The target is an XRE family transcriptional regulator from Pantoea.

Target sequence: MDEHESVGRFLASLLAEYDMSVDKFCRRSGLREHEVRLILRDVMTVTPALAEKLGRVLYSPGFWLVRQAMSELRKLSHDS

Starting nanobody, numbered sequentially along the chain: EVQLVESGGGLVQAGGSLRLSCVASGISVETSPLAWYRQPPGNERDWVATILLDLIFYADSVKGRFTVSRDNAKNTLYLQMNSLEPEDTATYYCWDDIDQIWGQGTLVTVSS

Computed backbone of the complex, before any changes:
């Protein structure tokens, strides 16, 4: 996966790779469908609480926190 | 082949300290997203910490007491555990996020 992808695009690619619907992902993770849609659109920042739920199904909670941090650092590098 | 081998577990008194090691092969601890998990007796595995490059994140329950570090030359990940409590009793596992590989675990028992 491209390290430079946004968190939302990365999540979308994983769901597609595993052939997992948003509905199934919500049931497995405990996330609400609204939350998943906001993450997919890069509108919602992945907080520790969201990372815990994402990490139940995909990778780990820390992985999502790292990916969010890298995405923010990339935005700063691009702006400067 | 990716392999992770944990060591350093044992019996320690509450308030004590212990350092766990995870020796990796087939991957680099410097560039791979690695995590520590723990599994208390009769419970599910709980996330403890994750490291990737210079970024480290901890579960709230261990912040300030546990520290992750690595030795790139030895390709080894460490978990320094301080101020141990009986609730920290668990089998501790090293986890490779990308390859989804577990180590075999090392048991930590914290006595009151």
């Amino acid at each position: 996966m491209d390290e430079h992808e946004s968190v939302g695009r990365f999540l979308a690619s994983l769901l597609a790779e595993y052939d997992m619907s948003v509905d199934k992902f919500c049931r497995r993770s405990g996330l609400r469908e609204h939350e998943v849609r906001l993450i997919l659109r890069d509108v919602m920042t992945v907080t520790p609480a969201l990372a815990e739920k994402l990490g139940r199904v995909l990778y780990s909670p820390g992985f999502w926190l790292v990916r969010q941090a890298m995405s923010e650092l990339r935005k700063l590098s691009h702006d400067s | 082949e990716v392999q992770l081998v944990e060591s350093g577990g044992g019996l320690v008194q509450a308030g004590g300290s212990l350092r766990l090691s995870c020796v990796a092969s087939g991957i680099s601890v410097e560039t791979s997203p690695l995590a520590w998990y723990r599994q208390p007796p009769g419970n599910e595995r709980d996330w403890v910490a994750t490291i990737l490059l210079d970024l480290i994140f901890y579960a709230d329950s261990v912040k300030g007491r546990f520290t992750v570090s690595r030795d790139n030359a030895k390709n080894t990940l460490y978990l320094q555990m301080n101020s141990l409590e009986p609730e920290d009793t668990a089998t501790y596992y090293c986890w490779d996020d990308i390859d989804q590989i577990w180590g075999q675990g090392t048991l930590v028992t914290v006595s009151s």

All structures and outcomes described here are computed predictions, and none has been measured in an experiment.

## Step 1: D97L

D97L replaces an acidic side chain in the binder's CDR3 with a hydrophobic one. The starting design has no reliable placement on the target, so D97 has no assignable partners. The substitution is expected to hurt. The variant's placement is also uncertain, leaving no contacts to explain why.

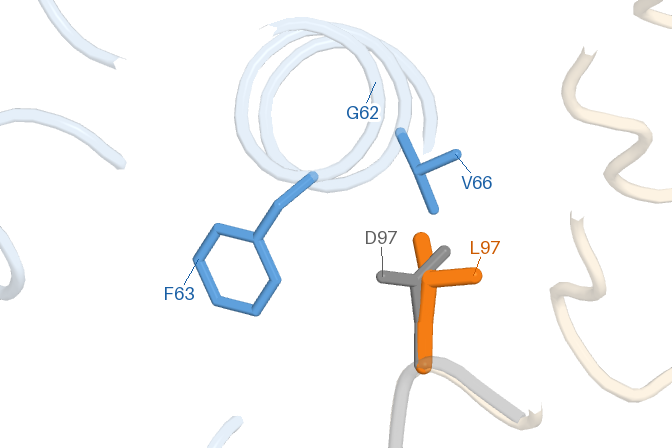
D97L near target G62, F63 and V66, with the old binder overlaid on the new pose (old side chain gray, new one orange, target residues blue). Each close-up shows one of several predicted models, with close polar atoms joined by dashes; the text follows the consensus of the predictions, so the two can differ.

## Step 2: P33V and D97S

Again from the start, P33V removes a proline from CDR1 while D97S puts a small, neutral hydroxyl group in CDR3. Neither old residue has known contacts. Predicted affinity decreases. No dependable pose emerges, and this step cannot apportion the loss between the two.

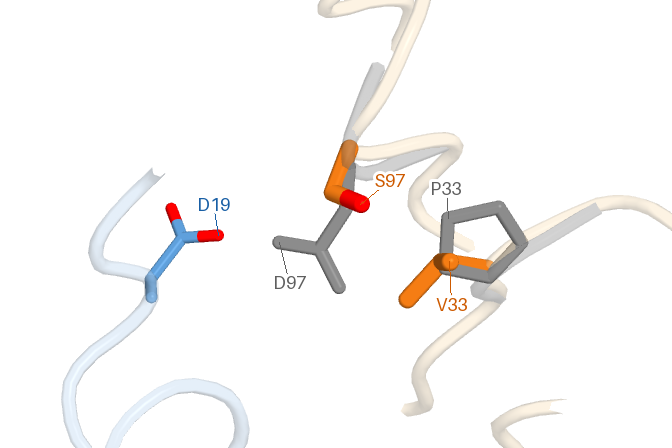
P33V and D97S, with the old binder overlaid on the new pose and target D19 drawn.

## Step 3: T50V and L55Q

In CDR2, T50V exchanges a hydroxyl for a methyl, and L55Q makes a hydrophobic side chain polar. The partners of both are undefined. The modelled interaction gets weaker, and with the binder still unplaced, neither substitution can be singled out.

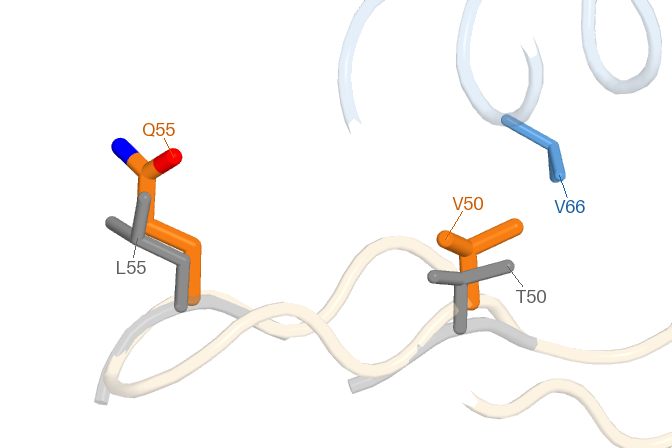
T50V and L55Q, with the old binder overlaid on the new pose and target V66 drawn.

## Step 4: F57V

F57V trades a CDR2 aromatic ring, with no established contacts, for a small branched side chain. Predicted affinity is essentially unchanged, and the start remains the running best. The pose stays unresolved, but the ring seems to offer little that valine cannot.

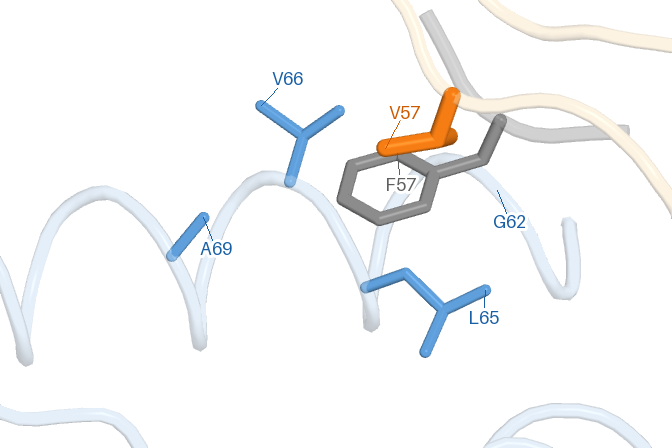
F57V with target G62, L65, V66 and A69.

## Step 5: F57L

F57L tries a longer aliphatic side chain in place of the same phenylalanine. This is predicted to destabilize the complex. Without a trustworthy structure, there is no telling why leucine fares worse than valine.

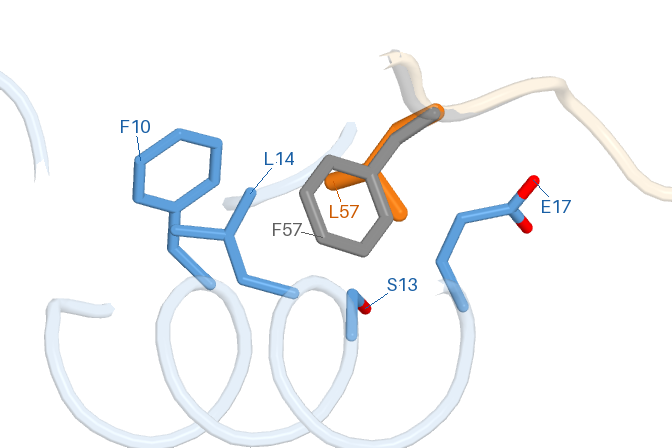
F57L near target F10, S13, L14 and E17, with the old binder overlaid on the new pose.

## Step 6: P33V

P33V now comes alone, replacing the CDR1 proline whose partners are unknown. The modelled interaction weakens, so this substitution is unfavorable even without D97S. Removing proline may loosen the loop with nothing gained in return, though there is no firm pose to check this against.

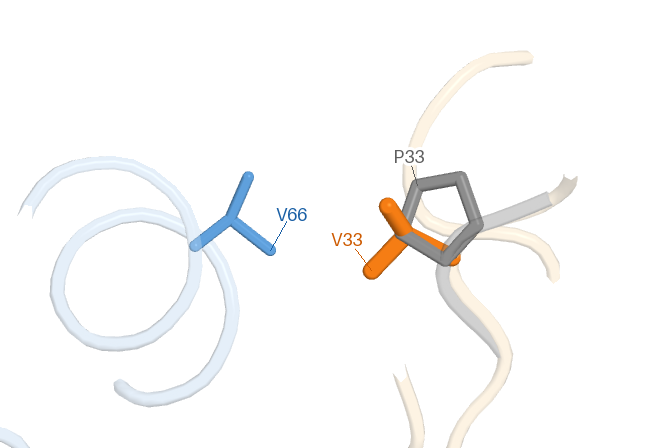
P33V near target V66, with the old binder overlaid on the new pose.

## Step 7: D97H

D97H puts an imidazole ring in place of the CDR3 aspartate, still without defined contacts. Predicted affinity falls and the docking remains uncertain. Histidine can form hydrogen bonds, so polarity alone appears insufficient here.

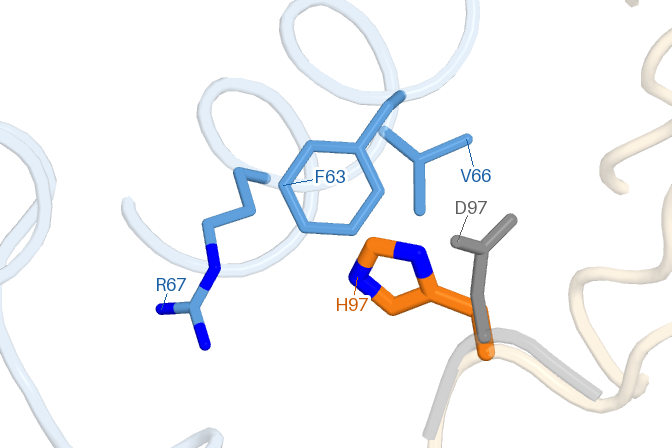
D97H near target F63, V66 and R67, with the old binder overlaid on the new pose.

## Step 8: T50V

T50V by itself keeps the shape of the CDR2 threonine, whose partners are unassigned, and removes its hydroxyl. It is expected to hurt. The variant has no credible pose, but the similar size of the two residues suggests that the hydroxyl matters.

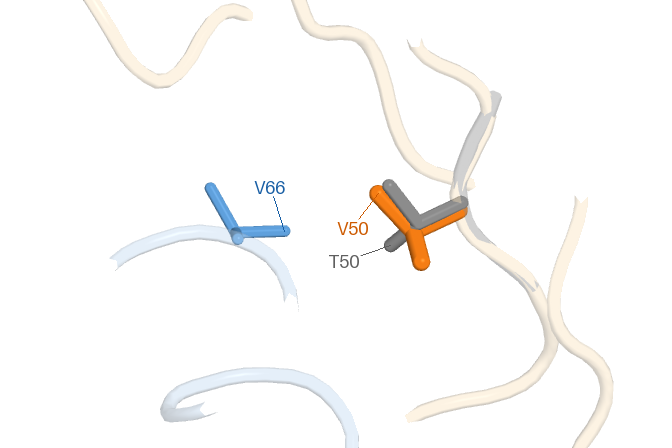
T50V, with the old binder overlaid on the new pose and target V66 drawn.

## Step 9: D97I

D97I tests a beta-branched hydrophobic residue in place of the unplaced CDR3 aspartate. The modelled interaction gets weaker, again with no settled geometry. Every replacement for D97 so far removes the carboxylate, which may be their shared drawback.

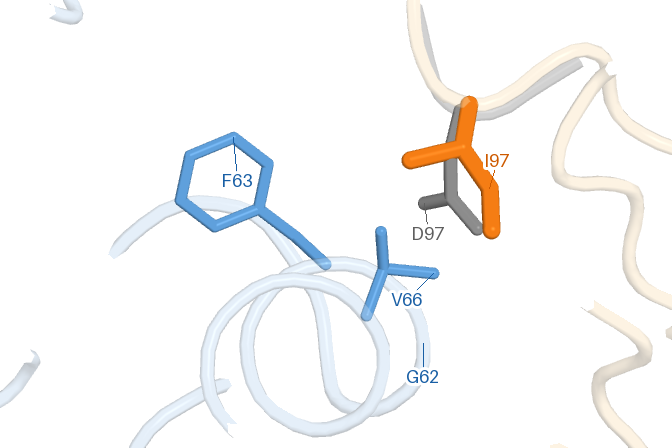
D97I near target G62, F63 and V66, with the old binder overlaid on the new pose.

## Step 10: I98L

I98L moves the branch point of the next CDR3 side chain, which also lacks known partners. Predicted affinity decreases, and the start is still the running best. The binder's position remains too uncertain to explain the preference.

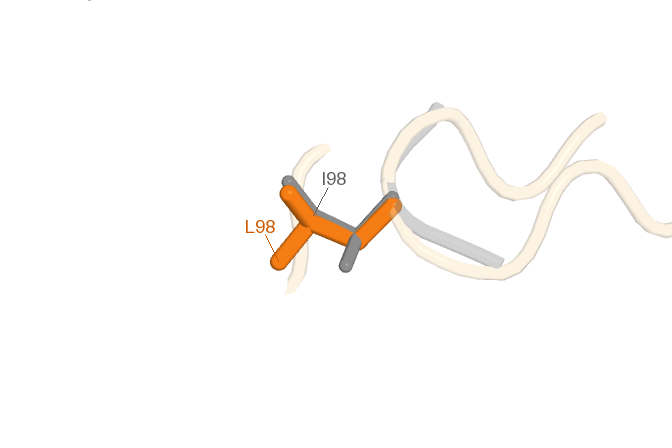
I98L, with the old binder overlaid on the new pose and no target residue close enough to draw.

## Step 11: F57P

F57P replaces the CDR2 phenylalanine, still without assigned contacts, with a compact ring that restrains the backbone. It is predicted to stabilize the complex and becomes the running best.

The binder now docks with confidence, with P57 against G62, L65 and V66 on a target helix. Glycine has no side chain, so it leaves a shallow spot that a small nonpolar ring can approach closely. Since valine and leucine bring no gain, proline's particular shape or rigidity probably matters more than hydrophobicity alone.

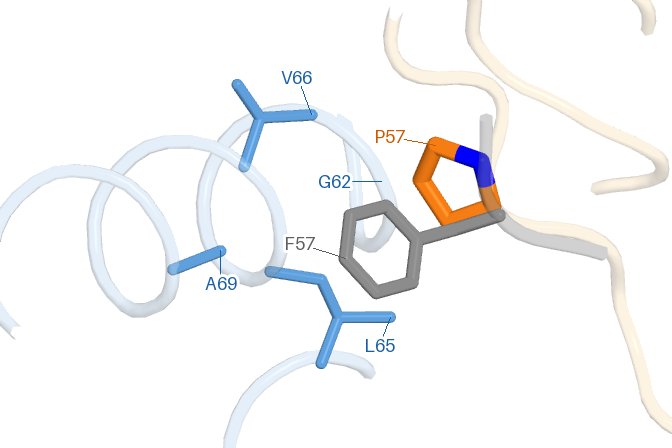
F57P with target G62, L65, V66 and A69.

## Step 12: P57S

P57S puts a small polar residue where proline rests on target G62, L65 and V66. Predicted affinity drops sharply, and the defined pose is lost. Serine gives up both the nonpolar ring and the backbone restraint, so small size is apparently not enough. P57 is retained.

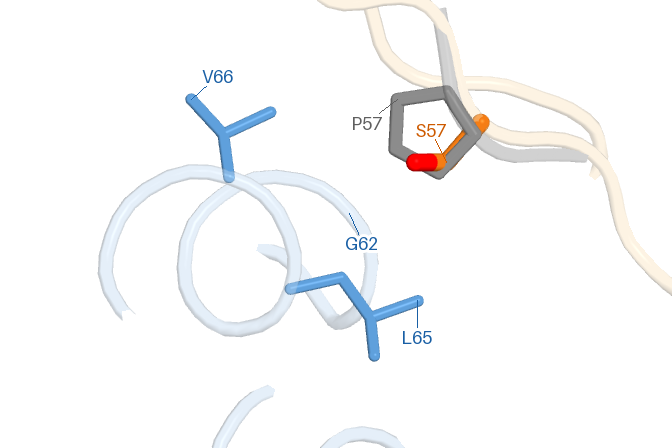
P57S near target G62, L65 and V66, with the variant overlaid on the earlier design's pose.

## Step 13: L52Y and D97E

L52Y enlarges a CDR2 residue that lies against target F63 and V66. D97E lengthens the CDR3 aspartate, which touches target Y59 and F63 and hydrogen bonds to S60, including its backbone. The modelled interaction gets much stronger, and both substitutions join F57P in the running best.

Y52 leaves F63, keeps V66, reaches M70 and forms a hydrogen bond to target E3. E97 preserves the S60 bonds and the F63 contact but leaves Y59. Nearby, binder W95 gains contact with Y59 and S60, while I98 loses Y59. Tyrosine plausibly suits a hydrophobic patch bordered by an acid, and glutamate may hold S60 from a more comfortable distance. This step cannot divide the credit.

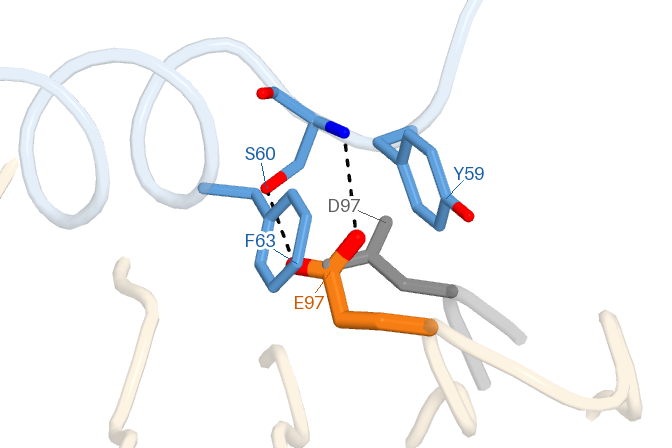
D97E with target Y59, S60 and F63.

## Step 14: Y52K

Y52K offers a positive charge in place of the tyrosine that bonds to target E3 and covers V66 and M70. It is expected to hurt badly, and the binder no longer has a reliable pose. Lysine could in principle pair with E3, but its flexible, charged side chain is probably a poor replacement for a broad ring over the nonpolar residues.

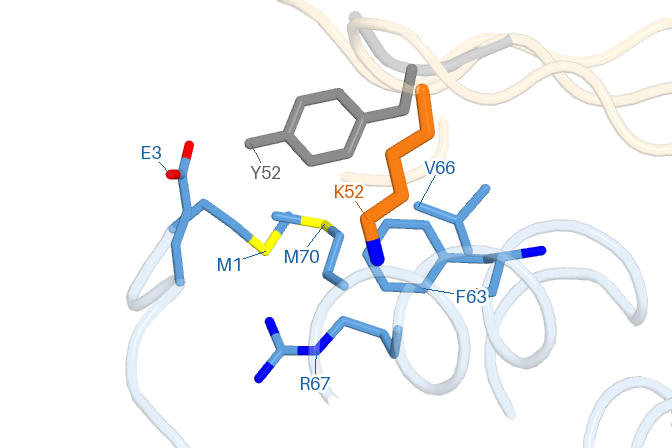
Y52K near target M1, E3, F63, V66, R67 and M70, with the variant overlaid on the earlier design's pose.

## Step 15: A35V and P57Y

A35V enlarges a CDR1 alanine that only grazes target S60. P57Y puts a large aromatic residue in place of the proline on G62, L65 and V66. Together they are predicted to destabilize the complex severely.

V35 now presses on S60, and Y57 keeps L65 and V66 but loses G62. Binder E97 picks up Y59, while W95 loses S60. Extra bulk at either site may spoil the close fit around S60 and G62, and proline's restraint is gone too. Their separate effects are unknown, and neither is kept.

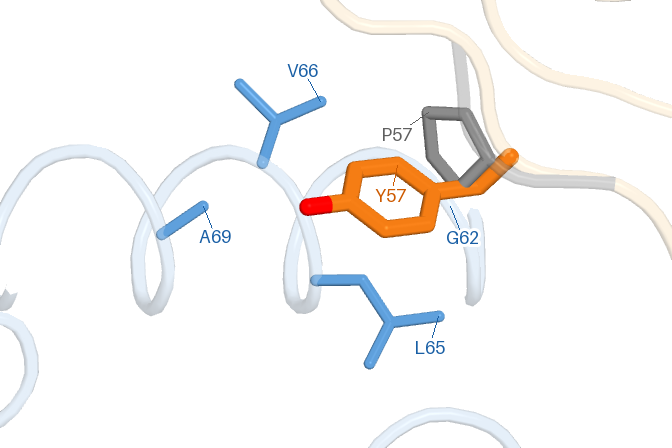
P57Y with target G62, L65, V66 and A69.

## Step 16: P33Y

P33Y introduces an aromatic side chain in CDR1, where proline touches only target F63. Predicted affinity increases, and this becomes the running best.

Y33 spans both F63 and V66. Binder L55 also gains M70, although W95 loses S60. The larger ring likely covers more of the helix's hydrophobic face. Valine, unfavorable in the starting design, may be too short to make up for the loss of proline.

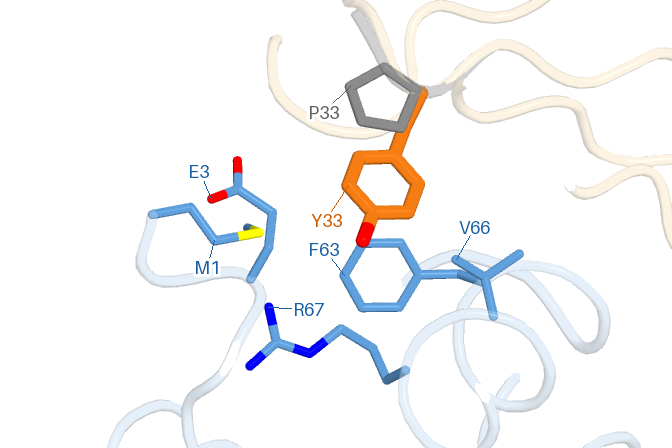
P33Y with target M1, E3, F63, V66 and R67.

## Step 17: Y52E and L55I

Y52E makes an acid of the tyrosine that bonds to target E3 and lies against E3, V66 and M70. L55I reshapes a CDR2 neighbor that also touches V66 and M70. The modelled interaction gets far weaker, and the docking becomes uncertain. Glutamate would plausibly repel E3 and cover the nonpolar patch poorly, but isoleucine may contribute to the loss as well.

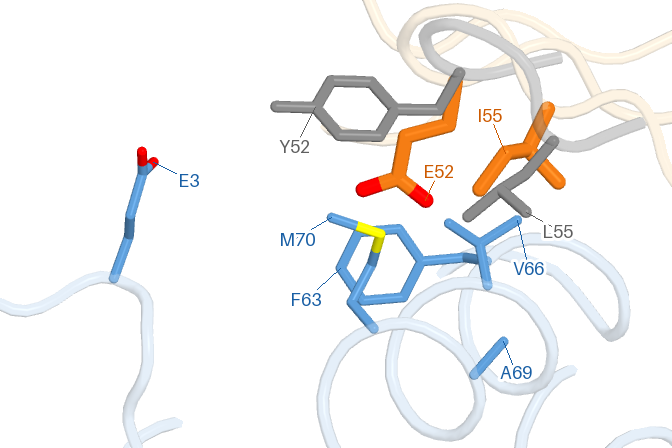
Y52E and L55I with target E3, F63, V66, A69 and M70.

## Step 18: E97D

E97D shortens the CDR3 glutamate that bonds to target S60 and touches F63, restoring the starting residue. Predicted affinity decreases, so E97 stays.

D97 keeps the S60 bonds and the F63 contact, and adds Y59. Elsewhere, binder T50 loses its hydrogen bond to S60 and W95 loses Y59, while W47 gains L65. The shorter acid seems to hold S60 at the expense of its neighbors' contacts. This isolates a benefit of glutamate in the current design and suggests that it contributes to the gain in step 13.

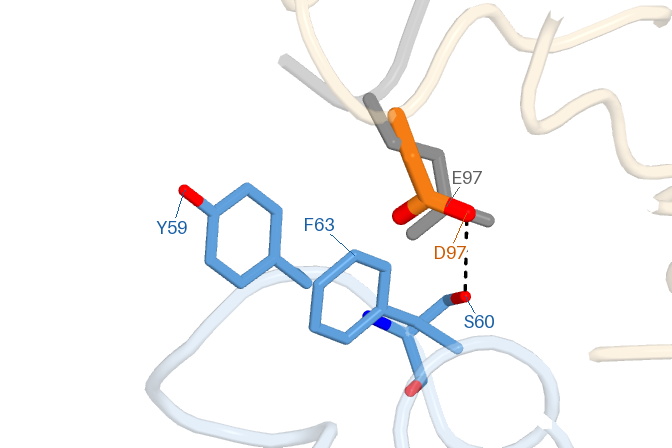
E97D with target Y59, S60 and F63.

## Step 19: Y33R and L55I

Y33R places a positive charge where tyrosine covers target F63 and V66, and L55I alters the leucine on V66 and M70. The pair is expected to hurt greatly, and no dependable pose survives. Arginine may be ill suited to this nonpolar surface, especially near target R67. However, L55I appears both here and in step 17 and is never tested alone, so it could account for much of either loss.

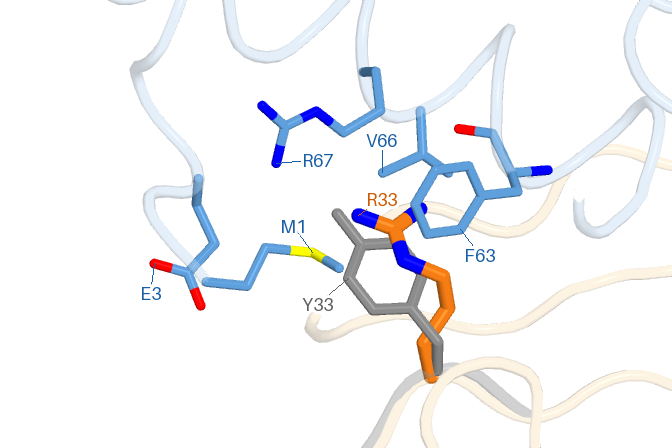
Y33R near target M1, E3, F63, V66 and R67, with the variant overlaid on the earlier design's pose.

## The resulting design

The best design overall comes from step 16 and carries P33Y, L52Y, F57P and D97E. Its predicted affinity is far higher than that of the start, and its interface is modelled with confidence.

Final sequence: EVQLVESGGGLVQAGGSLRLSCVASGISVETSYLAWYRQPPGNERDWVATIYLDLIPYADSVKGRFTVSRDNAKNTLYLQMNSLEPEDTATYYCWDEIDQIWGQGTLVTVSS

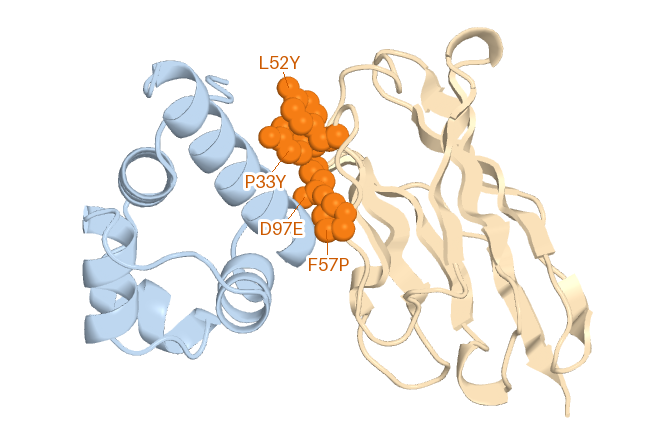
The final complex, with the target pale blue, the binder pale orange and side chains that differ from the start shown as orange spheres.

## What this target wants

The predictions favor nonpolar cover for the target helix bearing G62, F63, L65, V66 and M70. On the binder, this means a compact proline at 57 over G62, L65 and V66, and a tyrosine at 33 across F63 and V66. Tyrosine also suits 52, where it covers V66 and M70 while bonding to E3, with L55 alongside.

At the loop just before that helix, the predictions favor hydrogen bonds to target S60 from binder T50 and E97, with glutamate preferred over aspartate. Binder W95 and I98 lie against target Y59, and I98 also reaches M1. The framework contributes too, with Y37 on S60 and W47 on S60, P61 and G62, though neither they nor W95 are tested by substitution.

The predictions argue against lysine at 52 and serine at 57. In the uncertainly docked starting design, they also disfavor removing the acid at 97 or the hydroxyl at 50, along with P33V, F57L and I98L. Glutamate at 52, arginine at 33, isoleucine at 55 and added bulk at 35 or in place of P57 all warrant caution, although the evidence against them comes only from paired substitutions.